The nanobody in this study covers a mostly helical face of its target, a ketosteroid isomerase-like enzyme from Actinomycetota, and reaches onto the strands and loops alongside. The sequence shown may be just one domain of the enzyme. Every structure and outcome here is a computational estimate, and none has been measured.

Target sequence: MSDTALATEAAVHHAHEAYLDAINSNDVARFLATVTDDIVFLPPNSEPITGKGAVGPWVAAYFEAVQTVWSKTTVELVVADGLAYEWYRYQVVDSPRDGGEPTTDKGNGVNIYRPDADGAWSVWRDIWSAAS

Starting nanobody: QVQLVESGGGLVQPGGSLRLSCAASGITVSHVPVGWYRQAPGKQRELVARSLSSDYKEYADSVKGRFTISRDNDKSTVYLQMNSLKPEDTAVYYCNIEKYDVRTRTFDDSWGQGTQVTVSS

Residues are numbered sequentially along each chain, without an antibody numbering scheme. At the start, the binder's CDR1 and CDR2 loops meet target Pro57, Ala60 and Glu64, while CDR3 extends from target Ala61 and Tyr62 to Thr103 and Asp105. All substitutions are in the binder, and each variant is compared with its parent, the best design so far.

## Variant 1: position 107

What happens with histidine in place of Phe107 in CDR3?

Result: The variant ranks far higher and becomes the parent. Phe107 rested against target Ala61, whereas histidine lies against target Trp58 and hydrogen-bonds to it, including to its backbone. A ring that can both pack and form hydrogen bonds seems to suit this spot. The pose also shifts, bringing binder Pro33 onto target Pro57, Ala60 and Ala61, although binder His31 gives up a hydrogen bond to target Glu64.

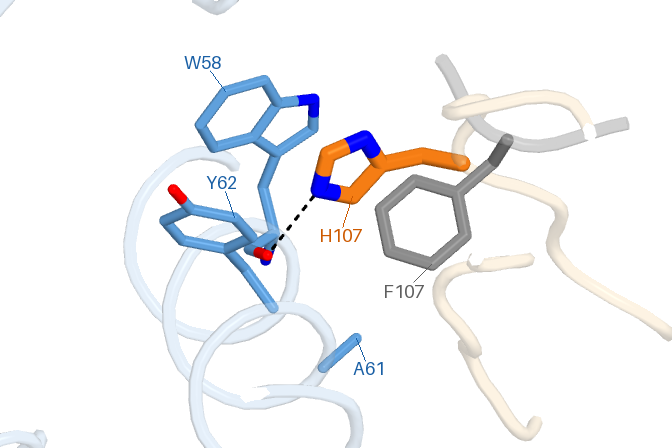
Histidine (orange) in place of Phe107 (gray), with target Trp58, Ala61 and Tyr62 (blue). These views use one predicted model apiece and draw its polar contacts as dashes; the text goes by what most predictions agree on, which may be fewer bonds.

## Variant 2: positions 31, 33 and 107

How does the binder fare with arginine in place of His31 and valine in place of Pro33 in CDR1, plus phenylalanine in place of His107?

Result: It ranks far lower. Arg31 forms a salt bridge with target Glu64 but approaches the like charge of target Arg97, and Val33 touches only target Ala61. Phe107 packs against target Trp58 without histidine's hydrogen bonds, and in the shifted pose binder Arg50 leaves target Gly53 and Pro57. Undoing the earlier substitution is a likely cause, though it is not isolated here.

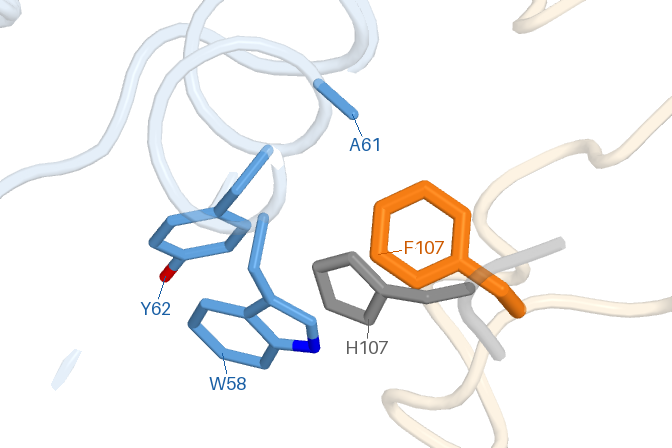
Phenylalanine in place of His107, with target Trp58, Ala61 and Tyr62.

## Variant 3: positions 32, 100 and 105

What about histidine in place of Val32 in CDR1, with leucine in place of Tyr100 and tyrosine in place of Arg105 in CDR3?

Result: This combination ranks far lower, with no reliable placement on the target. In the parent, Val32 only grazes target Glu64, but Tyr100 lies against target Ala61, Tyr62 and Ala65, and Arg105 pairs with target Asp105. Removing an aromatic ring and a charge pair together may be too much.

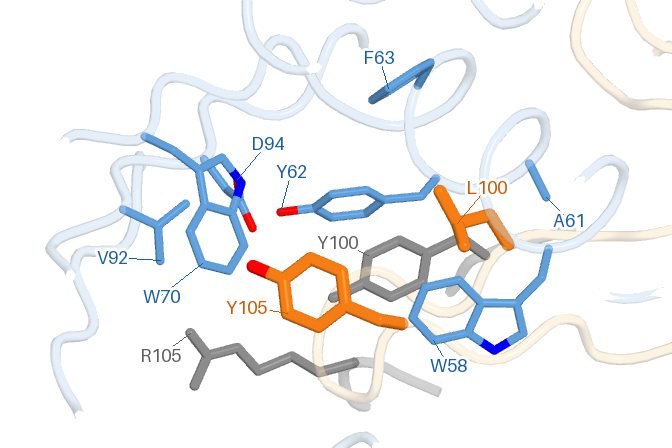
Tyrosine in place of Arg105 and leucine in place of Tyr100, overlaid on the parent's pose, with target residues including Trp58, Tyr62 and Asp94.

## Variant 4: position 100

What does alanine in place of Tyr100 do on its own?

Result: The design falls far lower in rank, and its pose becomes uncertain. A methyl group cannot span target Ala61, Tyr62 and Ala65 as the tyrosine ring does, which suggests that the ring anchors CDR3 on the helix.

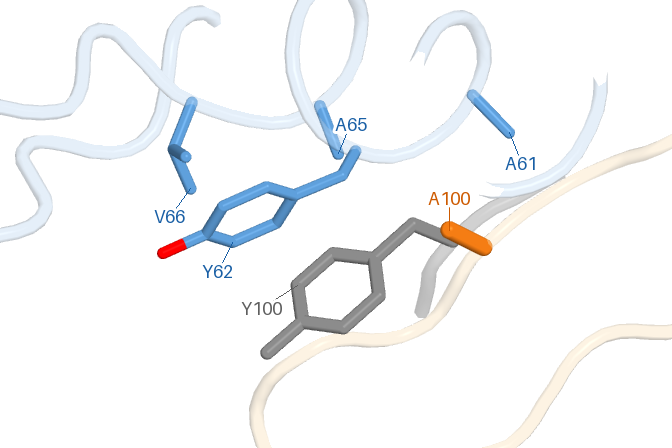
Alanine in place of Tyr100, with target Ala61, Tyr62, Ala65 and Val66.

## Variant 5: positions 31 and 52

What follows from arginine in place of His31, paired with valine in place of Leu52 in CDR2?

Result: The pair ranks far lower. Arg31 adds a salt bridge to target Glu64, but the shorter Val52 loses target Val28 while keeping Gly56 and Pro57. Binder Tyr56 also slips off target Ala29. Looser CDR2 packing is a plausible explanation, although the two substitutions cannot be separated.

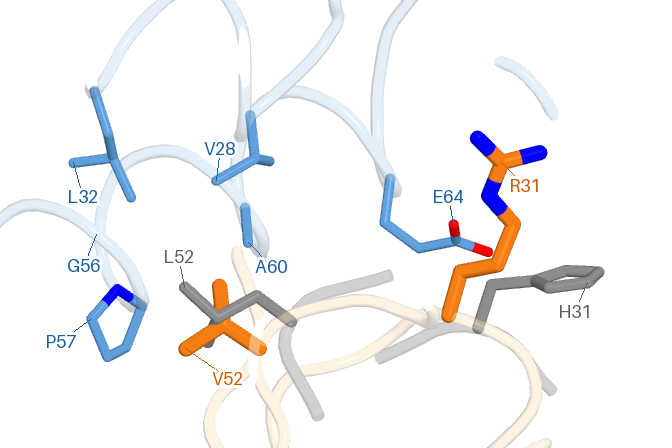
Valine in place of Leu52 and arginine in place of His31, with target residues including Val28, Pro57 and Glu64.

## Variant 6: positions 50, 99 and 100

How does proline in place of Arg50 in CDR2 perform alongside tyrosine in place of Lys99 and tryptophan in place of Tyr100 in CDR3?

Result: The variant ranks far lower, and no dependable pose emerges. Lys99 hardly reaches the target in the parent, but Arg50 hydrogen-bonds to the backbone of target Gly53, which proline cannot do. Tryptophan may also be too bulky for the site that tyrosine fills.

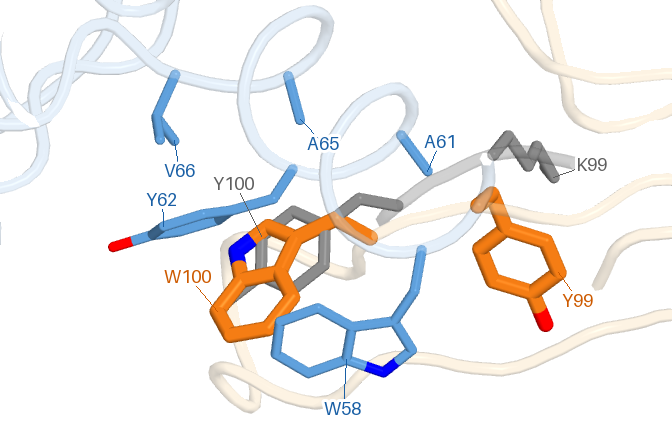
Tryptophan in place of Tyr100 and tyrosine in place of Lys99, with target residues including Ala61, Tyr62 and Ala65.

## Variant 7: positions 32, 56 and 100

What comes of lysine in place of Val32, threonine in place of Tyr56 in CDR2, and isoleucine in place of Tyr100?

Result: Together they rank far lower and leave the binder's position unresolved. The parent's Tyr56 covers target Ala29 and Leu32, while its Tyr100 sits on the helix around target Tyr62. Smaller, branched side chains probably replace these flat rings poorly, and the lysine's part is unknown.

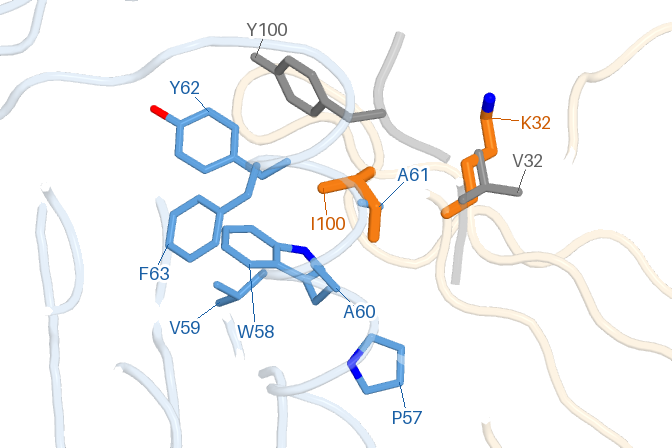
Isoleucine in place of Tyr100 and lysine in place of Val32, overlaid on the parent's pose, with target Pro57 through Phe63.

## Variant 8: position 33

What is the effect of valine in place of Pro33 alone?

Result: The rank is essentially unchanged, and the parent is kept. Valine holds target Ala60 and Ala61 but lets go of Pro57, while binder Leu52 picks up target Ala60 and binder Tyr56 reaches target Val28. Either small nonpolar side chain appears to suit these alanines.

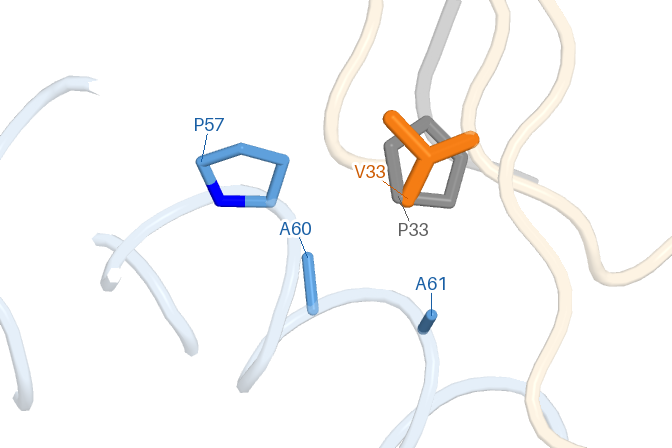
Valine in place of Pro33, with target Pro57, Ala60 and Ala61.

## Variant 9: position 102

What happens with lysine in place of Val102 in CDR3?

Result: Lysine ranks far lower. Valine nestles against target Ala65, Val66 and Pro96, and lysine keeps only Pro96. A long, charged side chain seems a poor fit for this compact, nonpolar site.

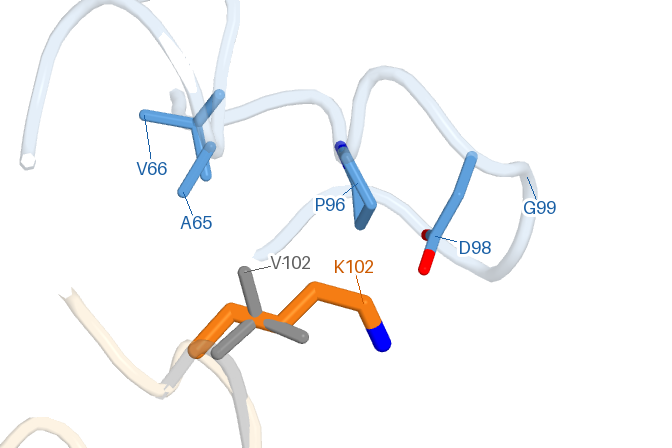
Lysine in place of Val102, with target residues including Ala65, Val66 and Pro96.

## Variant 10: positions 52, 53 and 56

How does CDR2 respond to valine in place of Leu52, valine in place of Ser53 and histidine in place of Tyr56?

Result: The design ranks far lower and cannot be placed with confidence. Ser53 only brushes target Val28 in the parent, but Leu52 and Tyr56 together cover target Val28, Ala29, Leu32, Gly56 and Pro57. Shrinking both probably leaves this nonpolar patch poorly filled.

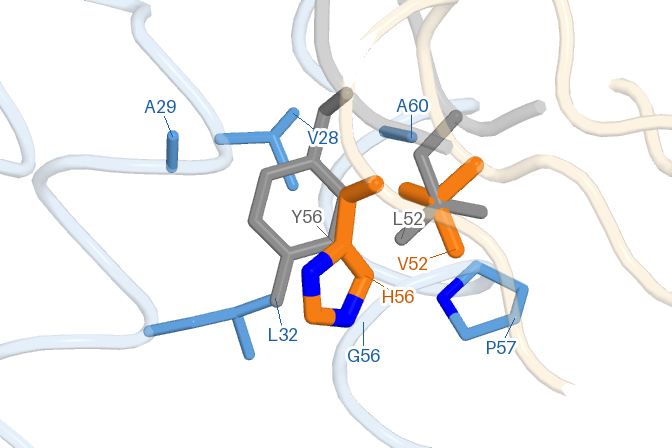
Valine in place of Leu52 and histidine in place of Tyr56, with target residues including Val28, Ala29, Leu32 and Pro57.

## Variant 11: position 105

What does tyrosine in place of Arg105 do by itself?

Result: It ranks lower. The salt bridge to target Asp105 disappears, and the ring settles against target Thr103. The new packing apparently does not make up for the lost charge pair.

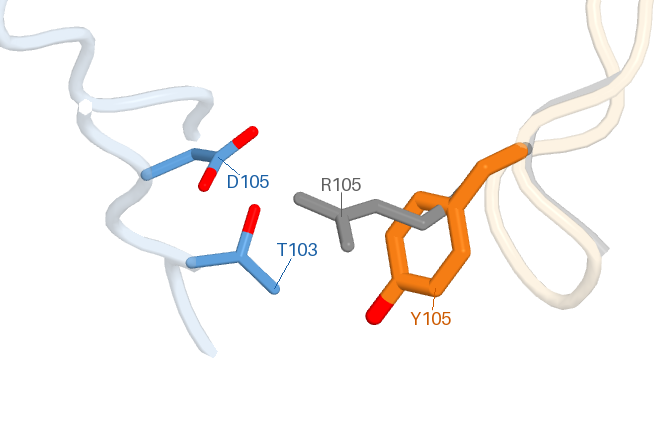
Tyrosine in place of Arg105, with target Thr103 and Asp105.

## Variant 12: positions 29, 52 and 53

What about tyrosine in place of Val29 in CDR1, with phenylalanine in place of Leu52 and glycine in place of Ser53?

Result: This set comes out lower in rank. Binder position 29 makes no lasting contact before or after, and binder Gly53 loses serine's light touch on target Val28. Phe52 keeps leucine's partners and adds target Ala60, while binder Arg50 stops packing against target Gly53. These contacts do not clearly explain the drop.

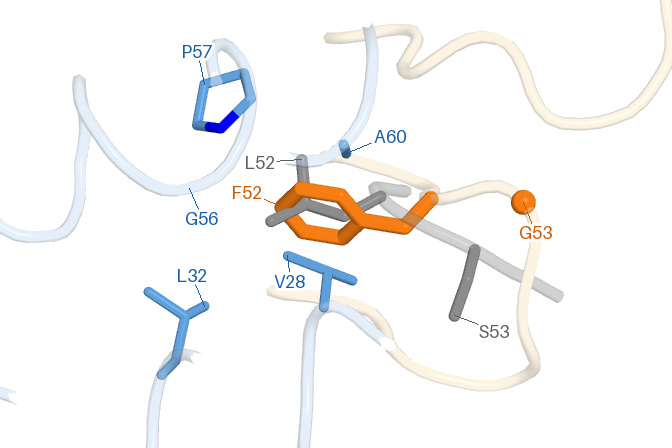
Phenylalanine in place of Leu52 and glycine in place of Ser53, with target residues including Val28, Pro57 and Ala60.

## Variant 13: positions 31, 33 and 56

Where does the binder stand with arginine in place of His31, aspartate in place of Pro33 and isoleucine in place of Tyr56?

Result: It ranks far lower, without a trustworthy pose. In the parent's arrangement, aspartate would press a charge against nonpolar target Pro57, Ala60 and Ala61, and isoleucine would remove the ring from target Ala29 and Leu32. Either could contribute, as could the change facing target Glu64.

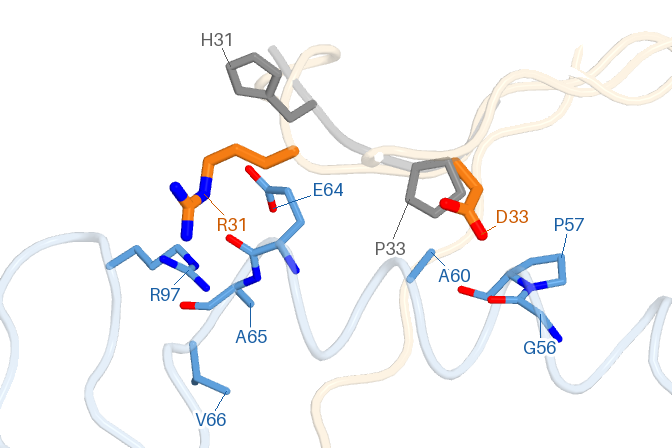
Aspartate in place of Pro33 and arginine in place of His31, overlaid on the parent's pose, with target residues including Pro57, Ala60 and Glu64.

## Variant 14: positions 31, 33 and 102

What follows from arginine in place of His31, valine in place of Pro33 and threonine in place of Val102?

Result: The variant ranks higher and takes over as parent. Arg31 extends from target Glu64 to Arg97 despite the like charge, and Val33 rests on target Ala60 and Ala61. Thr102, similar in shape to valine, keeps target Ala65 and Pro96, while binder Tyr100 takes over the contact with target Val66. Val33 alone made little difference, so the gain may come from the other substitutions or from the combination.

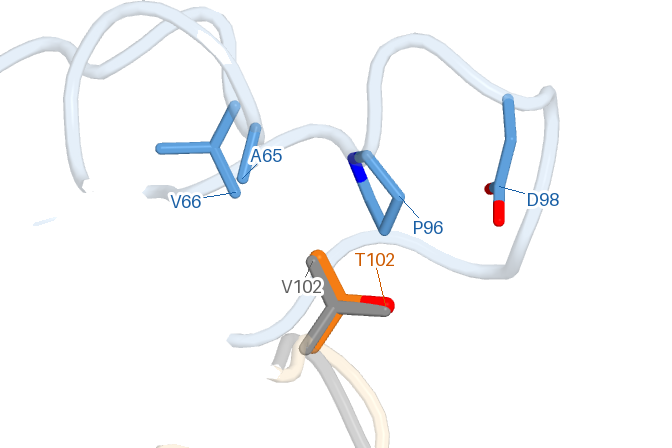
Threonine in place of Val102, with target Ala65, Val66, Pro96 and Asp98.

## Variant 15: position 52

What is the effect of isoleucine in place of Leu52?

Result: The isomer ranks far lower. It keeps target Val28 and Ala60 but loses Pro57, and binder Tyr56 comes away from target Leu32. Isoleucine, like valine, branches next to the backbone, so leucine's shape seems to matter beyond its hydrophobicity.

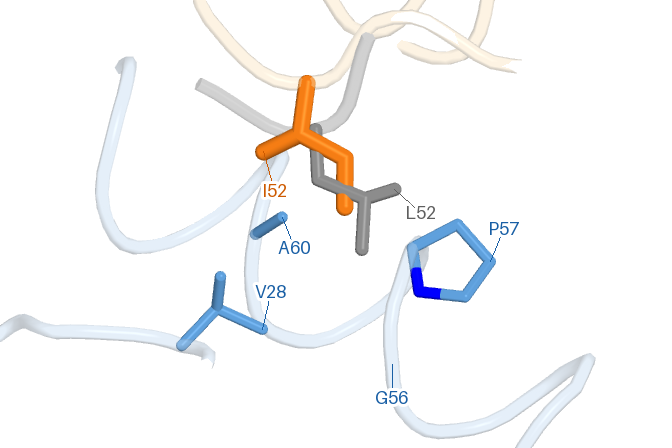
Isoleucine in place of Leu52, with target Val28, Gly56, Pro57 and Ala60.

## Variant 16: positions 98 and 99

What happens in CDR3 with phenylalanine in place of Glu98 and arginine in place of Lys99?

Result: The pair ranks higher and is carried forward. Glu98 touched only target Pro57, whereas phenylalanine spreads across Pro57, Trp58 and Ala61. Arg99, like the lysine before it, just skims target Ala61. Trading a charge for a ring on this nonpolar surface is the likelier reason, although neither substitution is tested alone.

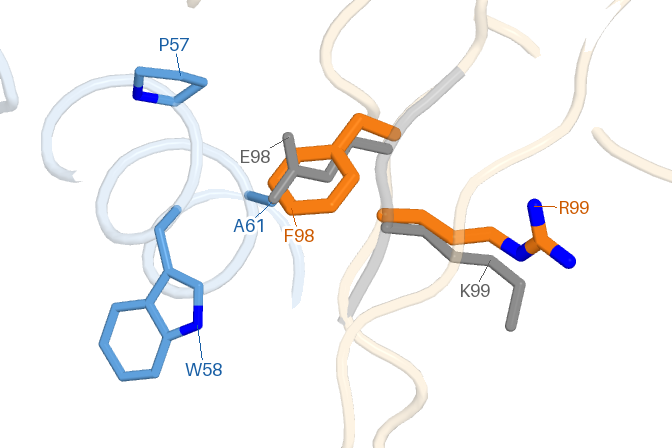
Phenylalanine in place of Glu98 and arginine in place of Lys99, with target Pro57, Trp58 and Ala61.

## The resulting design

Variant 16 is the best overall, ranking far higher than the start with a confidently predicted interface. It carries Arg31, Val33, Phe98, Arg99, Thr102 and His107.

Final nanobody: QVQLVESGGGLVQPGGSLRLSCAASGITVSRVVVGWYRQAPGKQRELVARSLSSDYKEYADSVKGRFTISRDNDKSTVYLQMNSLKPEDTAVYYCNIFRYDTRTRTHDDSWGQGTQVTVSS

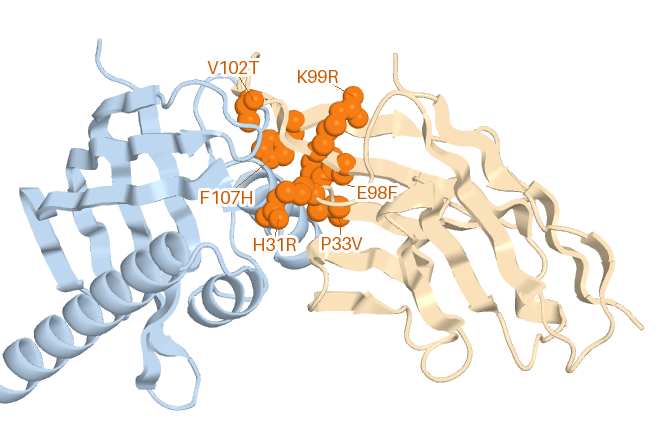
The whole final complex, with the target in pale blue, the binder in pale orange and the side chains that differ from the start as orange spheres.

## What this target wants

The predictions favor close nonpolar packing along the target helix from Pro57 to Ala65. On the binder, that means tyrosine at 100 against target Tyr62, a small nonpolar residue at 33 over target Ala60 and Ala61, and probably an aromatic ring at 98 by target Trp58. Binder position 102 appears to need a compact side chain, such as threonine or valine, beside target Pro96. In CDR2, the favored arrangement is leucine at 52 and tyrosine at 56 over the patch around target Val28 and Leu32.

The best-supported polar contacts are binder His107 hydrogen-bonding to target Trp58 and binder Arg105 pairing with target Asp105. The final model also has binder Arg50 bonded to the backbone of target Gly53 and binder Arg31 paired with target Glu64, though neither is tested alone.

The predictions argue against replacing binder Tyr100 or Leu52, even with similar residues, and against giving up the charge at 105. They also disfavor lysine at binder position 102 and, less certainly, aspartate at 33 or a smaller side chain at 56.